# Designing a nanobody against a glyoxalase-family protein

The target is a glyoxalase/fosfomycin resistance/dioxygenase domain-containing protein from Campylobacterales.

Target sequence, possibly a single domain: MKAITLNLAVKDIKETIKYYKENFDFEVQMLVDESKTIFDTQIKEELNYVWAMIHKDNVSLMLQSIESLKEDVGEFFQNLGASLTMYIEVENVDELYLKIKDKVTIYKEIETTWYGQKEFYIKDINGYILGFTSKNS

Starting nanobody, numbered sequentially: QVQLVESGGGLVQAGGSLRLSCAASGSIDSIVYMGWYRQAPGKERELVAAINTILRAIYYADSVKGRFTISRDNAKNTVYLQMNSLKPEDTAVYYCAALLLNQSGYYWGQGTQVTVSS

Folding the sequences together gives this model.
Amino acid sequence: MKAITLNLAVKDIKETIKYYKENFDFEVQMLVDESKTIFDTQIKEELNYVWAMIHKDNVSLMLQSIESLKEDVGEFFQNLGASLTMYIEVENVDELYLKIKDKVTIYKEIETTWYGQKEFYIKDINGYILGFTSKNS
Amino acid sequence: QVQLVESGGGLVQAGGSLRLSCAASGSIDSIVYMGWYRQAPGKERELVAAINTILRAIYYADSVKGRFTISRDNAKNTVYLQMNSLKPEDTAVYYCAALLLNQSGYYWGQGTQVTVSS
């Protein structure tokens, strides 16, 4: 086993990309349009996309439209958001919290856990739960 | 780290054929995209053909459809561009590029010159 990468089913590729860029500084690496004949590195507003790969530093996420993912692997059914959380280490969790706390849906307010980690959780526009933490010095 | 090495360029008469190769080495298991780009003097680099391994999708620029074929040999970690019915306007330096999971940015080869004479 050499790697794992999440492929998130999303309602709207362009809206999800803009949400992740605005709040978490993710950038687009690749986009594929719904006909699978146009490969882009920047959003074209007149196109509808079926898949994207976005990244922040060395962290990649794939995004796929609900219908396209259903065609690829079948309807494995769930509401969007899944029964998992993403736990993401960032440089400074306090700075991130202050930057975004009024722009996103906070799921759990920032706190120090019983095991000494400072963390908070948000719910994204597709219902996925993202937890953020940083290492204590 | 990934290194990309192009080969197979050269001089050919219009109507001729060439086969370009892009050999990938290093940590290649996470490659999700490989593409051929070209740049003629005084022009911007343009995407010519590419493979997205996640969607199993292949792209061709309109200017090369029906003449060029991209293929991949997973056993050799090599991507090929078969170029048939070459025209003088295909003259350019051809570059291979790759996109990997969990990396920032694209990896680029050094390029190989293709010259098509009238």

All structures and binding outcomes here are computer predictions, not measurements.

## 1. Positions 33 and 106

The binder's Tyr33 (CDR1) rests on the target's Met30 and Phe39, while Tyr106 (CDR3) touches Met30 and hydrogen-bonds to the Gln29 backbone. True or false: valine in place of Tyr33 and asparagine in place of Tyr106 would favor binding?

False; predicted binding falls, and the starting design remains the running best. The mutant has no reliable placement, perhaps because both rings covering Met30 are gone.

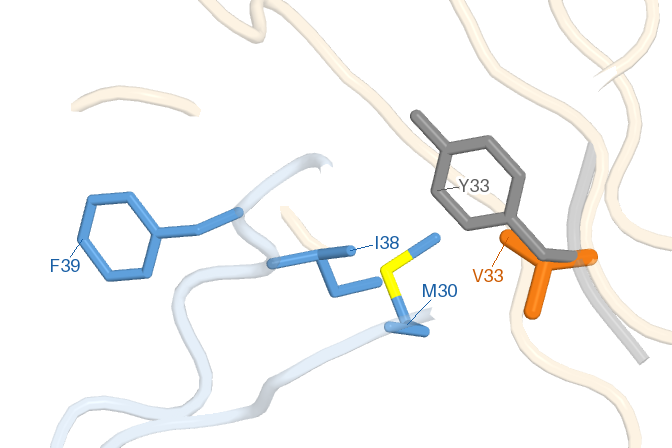
Valine in place of Tyr33 near Met30, Ile38 and Phe39, with old side chains gray, new ones orange and target residues blue. Throughout, dashed lines are the polar contacts of just the one model drawn; the text counts only contacts that most of the models share.

## 2. Positions 33, 59 and 102

Tyr33 and Tyr59 (CDR2) both touch the target's Phe39, and Asn102 (CDR3) hydrogen-bonds with its Ser60. Leucine in place of Tyr33, threonine in place of Tyr59 and tyrosine in place of Asn102: good idea or bad?

Bad idea; modelled binding drops. The mutant's position is uncertain, though thinner packing around Phe39 may contribute.

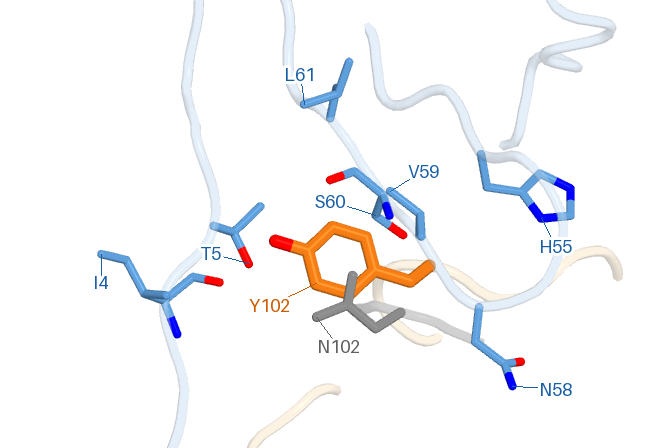
Tyrosine in place of Asn102, overlaid on the earlier pose, near target Thr5, Asn58 and Ser60.

## 3. Positions 29 and 106

The binder's Asp29 (CDR1) forms a salt bridge with the target's Lys2, and Tyr106 meets its Gln29 and Met30. True or false: with threonine in place of Asp29 and leucine in place of Tyr106, the mutant binds less tightly?

True, it is predicted to bind less tightly. No dependable pose emerges; leucine's inability to make tyrosine's hydrogen bond may matter.

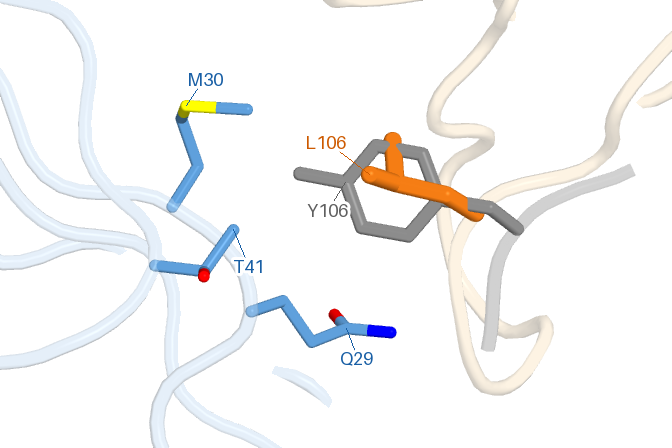
Leucine in place of Tyr106, beside target Gln29, Met30 and Thr41.

## 4. Positions 54, 103 and 104

Ile54 (CDR2) lies against the target's Trp51 and Met62. In CDR3, Gln103 makes a backbone hydrogen bond to the target's Gln29, which Ser104 only grazes. Would phenylalanine in place of Ile54, aspartate in place of Gln103 and glycine in place of Ser104 favor binding?

Yes, predicted binding improves, making this the running best. Phe54 keeps both hydrophobic partners, and Gly104's backbone bonds to Gln29 and His55, although Asp103 has no steady partner and Asn102 releases Ser60. A broader ring and a more flexible loop could each help.

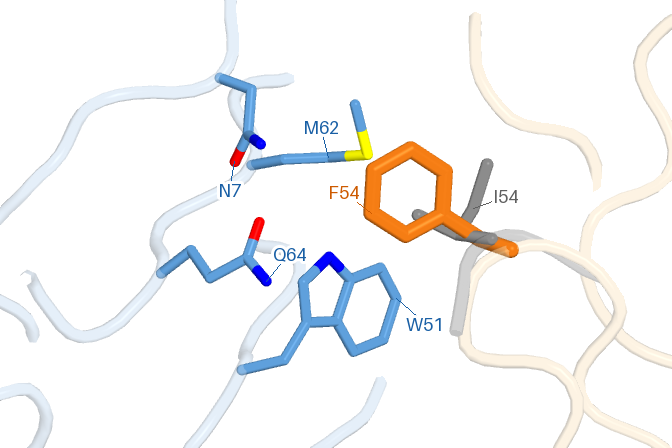
Phenylalanine in place of Ile54, among target Asn7, Trp51, Met62 and Gln64.

## 5. Positions 33, 50 and 57

Tyr33 and CDR2's Ala50 and Ala57 surround the target's Phe39. Is serine in place of Tyr33, with valine in place of Ala50 and glycine in place of Ala57, a good idea?

No; computed affinity falls sharply, with no trustworthy pose. Reshaping three sides of the pocket probably spoils its fit around Phe39.

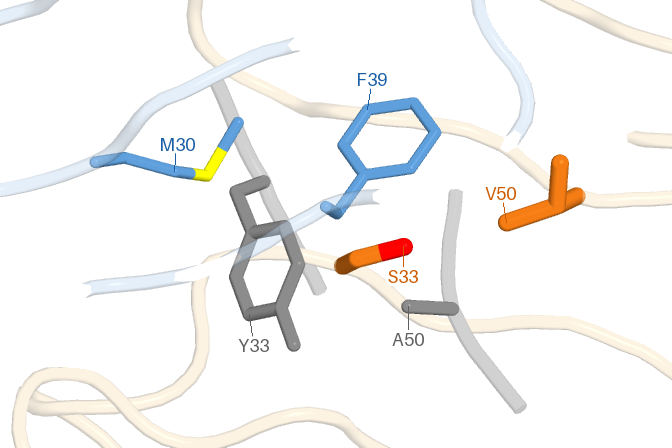
Serine in place of Tyr33 and valine in place of Ala50, near target Met30 and Phe39.

## 6. Positions 33 and 105

Tyr33 covers the target's Met30 and Phe39, while Gly105 (CDR3) brushes its Gln29. Does arginine in place of Tyr33, with proline in place of Gly105, loosen binding?

Yes, greatly, in the prediction, and the mutant cannot be placed with confidence. Arginine brings charge to a greasy patch and proline restricts the backbone; either could be responsible.

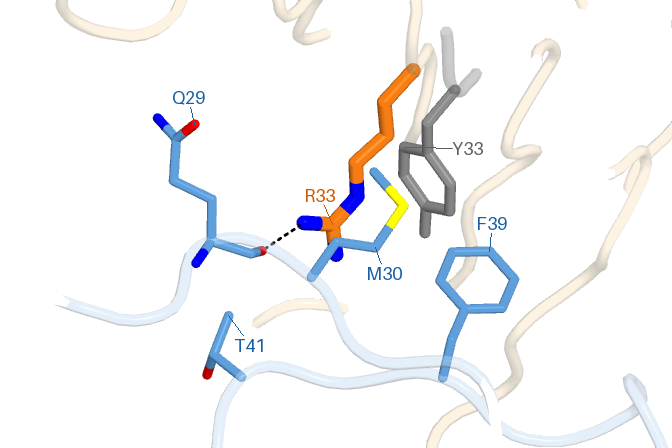
Arginine in place of Tyr33, near target Gln29, Met30 and Phe39.

## 7. Positions 33, 102 and 104

Tyr33 holds the same patch, Asn102 now hydrogen-bonds to the target's Thr5, and Gly104 to its Gln29 and His55. True or false: asparagine in place of Tyr33 and serines in place of Asn102 and Gly104 would favor binding?

False; predicted binding is essentially unaffected, and the running best stays. Asn33 keeps only Met30, and Ser102 loses Thr5. Ser104 bonds to Gln29, Asn58 and Ser60, possibly compensating.

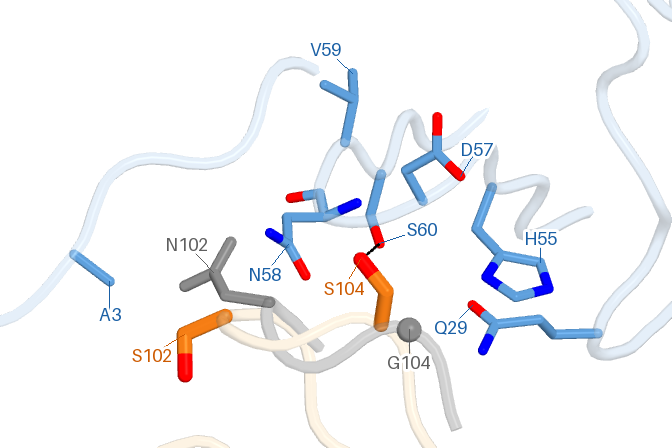
Serines in place of Gly104 and Asn102, near target Ala3, Gln29, Asn58 and Ser60.

## 8. Positions 33 and 101

Tyr33 sits on the target's Met30 and Phe39; Leu101 (CDR3) touches its Thr5, Met53 and Met62, with a backbone bond to Ser60. Leucine in place of Tyr33 and phenylalanine in place of Leu101: good idea or bad?

Neither, really. Modelled binding holds steady, so neither swap is kept. Leu33 retains both partners, suggesting a ring is not essential there, while the bulkier Phe101 loses Met53.

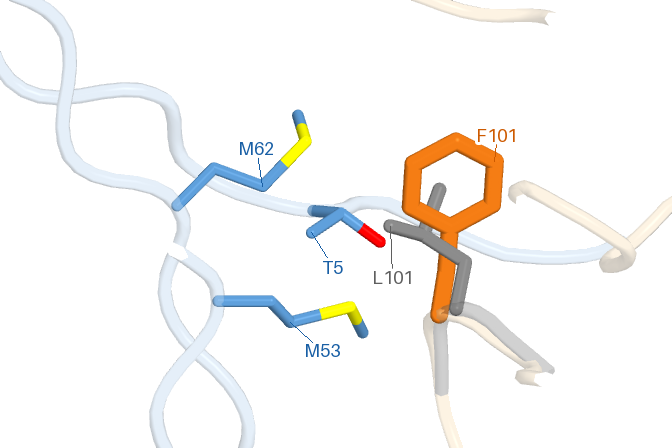
Phenylalanine in place of Leu101, beside target Thr5, Met53 and Met62.

## 9. Positions 103, 104 and 105

Asp103 lacks a steady partner, Gly104 bonds to the target's Gln29 and His55, and Gly105 skims Gln29. True or false: glutamate in place of Asp103, serine in place of Gly104 and aspartate in place of Gly105 weaken binding?

False; predicted binding is roughly equal, and the running best stands. Ser104 loses both bonds, but Glu103's backbone picks up Gln29, so the loop seems able to trade contacts.

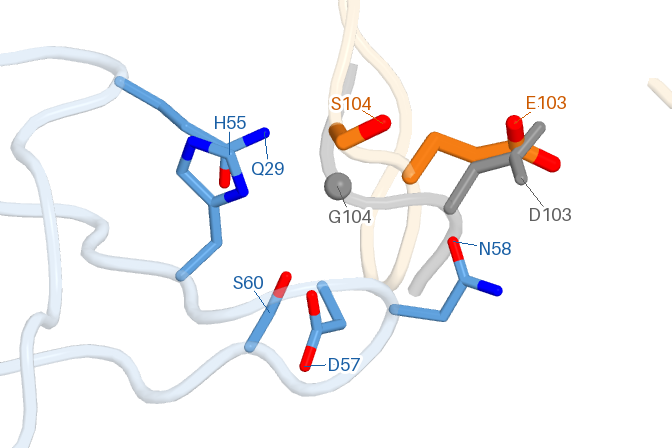
Serine in place of Gly104 and glutamate in place of Asp103, near target Gln29, His55 and Asn58.

## 10. Positions 32, 55 and 104

The binder's Val32 (CDR1) and Leu55 (CDR2) touch the target's Trp51; Leu55 also meets the target's own Val32. Gly104 bonds to Gln29 and His55. Would lysine in place of Val32, threonine in place of Leu55 and alanine in place of Gly104 favor binding?

No; they are predicted to disfavor it strongly, leaving no convincing pose. Charged and polar groups likely make poor neighbors for Trp51.

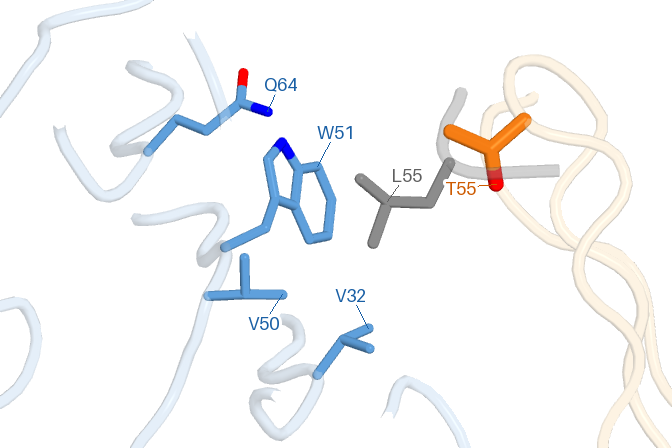
Threonine in place of Leu55, overlaid on the earlier pose, near target Val32, Val50 and Trp51.

## 11. Positions 28 and 105

Ile28 (CDR1) has no lasting target contact, and Gly105 only skims the target's Gln29. What about threonine in place of Ile28 and histidine in place of Gly105?

Good idea; predicted affinity rises, and this becomes the running best. Neither new residue holds a steady contact, and the backbone bond to the target's His55 merely moves from Gly104 to Asp103. The contacts do not explain the gain.

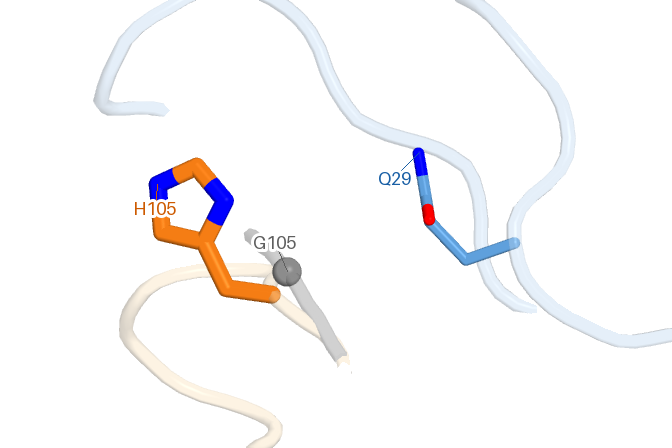
Histidine in place of Gly105, near target Gln29.

## 12. Positions 52, 58 and 106

In CDR2, Asn52 leans on the target's Phe39 and Ile58 grazes it; Tyr106 holds Gln29 and Met30. True or false: lysine in place of Asn52, threonine in place of Ile58 and asparagine in place of Tyr106 loosen binding?

True; computed binding is far weaker, and the placement is unresolved. A long, charged side chain beside Phe39 and the loss of Tyr106 are both plausible causes.

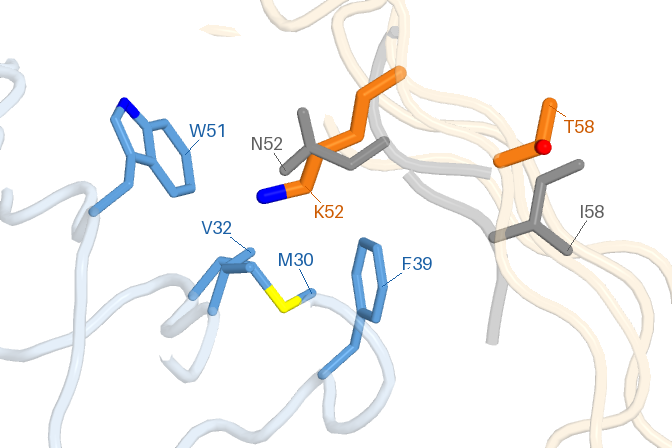
Lysine in place of Asn52 and threonine in place of Ile58, near target Phe39 and Trp51.

## 13. Positions 54, 58 and 103

Phe54 now touches the target's Asn7, Trp51 and Met62, Ile58 skirts its Lys36 and Phe39, and Asp103's backbone bonds to His55. Would isoleucine in place of Phe54, leucine in place of Ile58 and asparagine in place of Asp103 favor binding?

No; predicted binding declines. Ile54 loses Asn7, Leu58 stays peripheral, and Asn103 adds Asn58. CDR3 even gains backbone bonds, which hints that the missing ring is the cost.

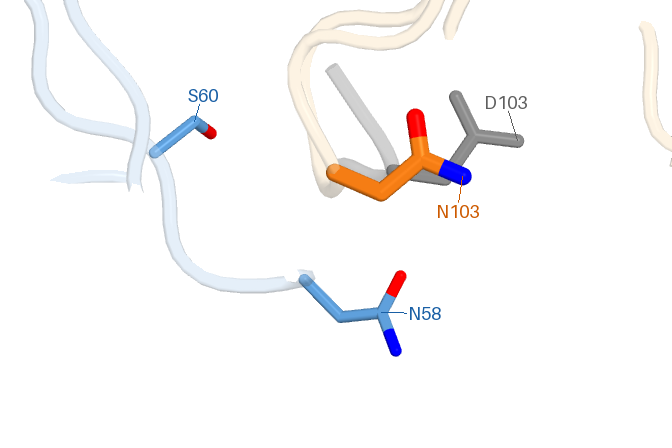
Asparagine in place of Asp103, beside target Asn58 and Ser60.

## 14. Positions 55, 59 and 106

Leu55 contacts the target's Val32 and Trp51, Tyr59 its Ile38 and Phe39, and Tyr106 its Gln29 and Met30. Histidine in place of Leu55, threonine in place of Tyr59 and lysine in place of Tyr106: good idea or bad?

Bad idea; modelled binding plunges, with no credible pose. The swaps probably strip hydrophobic cover from three patches at once.

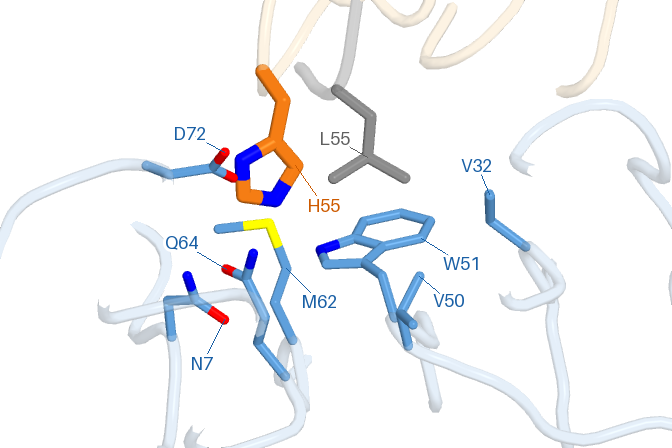
Histidine in place of Leu55, near target Val32, Trp51 and Gln64.

## 15. Positions 29, 55 and 101

Asp29 pairs with the target's Lys2, Leu55 touches its Val32 and Trp51, and Leu101 its Thr5, Met53 and Met62. True or false: alanine in place of Asp29, isoleucine in place of Leu55 and threonine in place of Leu101 weaken binding?

False; this mutant is predicted to bind more tightly and becomes the running best. Ala29 gives up the salt bridge. Ile55 keeps its partners, adding Gln64 and a backbone bond to Lys36, while Thr101 loses Met62 but hydrogen-bonds to Thr5. Either added bond could help.

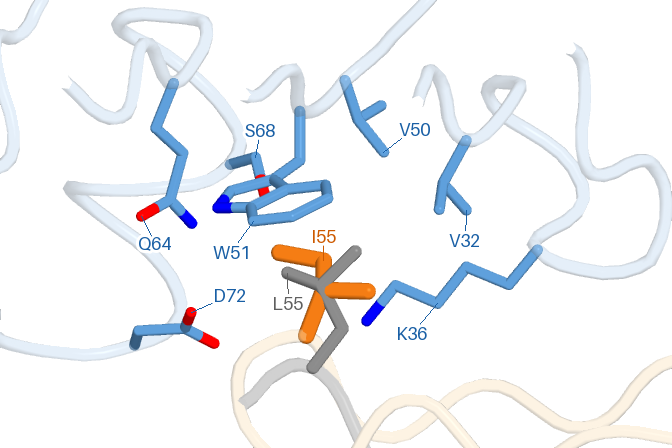
Isoleucine in place of Leu55, among target Val32, Lys36, Trp51 and Gln64.

## 16. Positions 29 and 102

Ala29 touches the target's Lys2, and Asn102 hardly reaches its Asn58 and Ser60. Would aspartate in place of Ala29 and serine in place of Asn102 favor binding?

No; predicted binding is about unchanged, so the running best stays. The salt bridge returns and Ser102 remains marginal, suggesting this charge pair adds little.

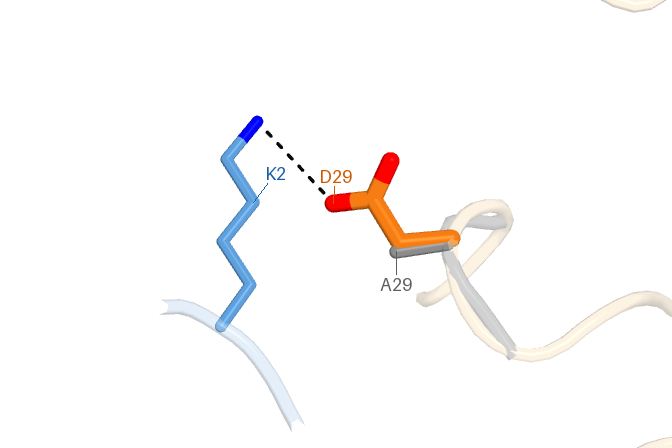
Aspartate in place of Ala29, beside target Lys2.

## What this target wants

The best design combines the swaps of mutants 4, 11 and 15. It is predicted to bind far better than the start, with moderate confidence in its interface.

Final sequence: QVQLVESGGGLVQAGGSLRLSCAASGSTASIVYMGWYRQAPGKERELVAAINTFIRAIYYADSVKGRFTISRDNAKNTVYLQMNSLKPEDTAVYYCAALLTNDGHYYWGQGTQVTVSS

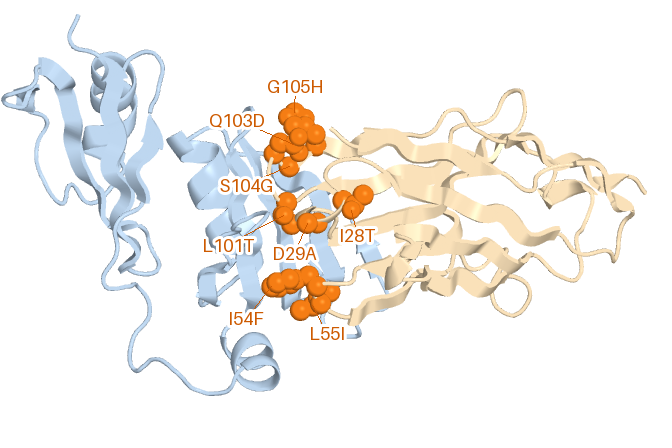
The final complex, with the target pale blue, the binder pale orange and changed side chains as orange spheres.

The predictions favor hydrophobic cover for the target's Trp51, from the binder's Val32, an aromatic Phe54 and an aliphatic Ile55. Around the target's Phe39 and Met30, they favor keeping Tyr33, Ala50, Asn52, Ala57 and Tyr59, although position 33 can accept leucine or asparagine alongside other swaps.

In CDR3, they favor Tyr106 against the target's Gln29, a small hydroxyl-bearing Thr101 beside its Thr5, and a loop whose backbone can bond to Gln29, His55 and Ser60. In the final model, His105 also hydrogen-bonds to the target's Asp57 backbone and Asn58. Binder position 29 appears to need no charge.

The changes to avoid are positive charges beside the hydrophobic patches, polar residues at 55, and replacement of Tyr59 or Tyr106. Each appears only in mutants with weaker predicted binding, though always with other swaps, so individual blame remains an inference.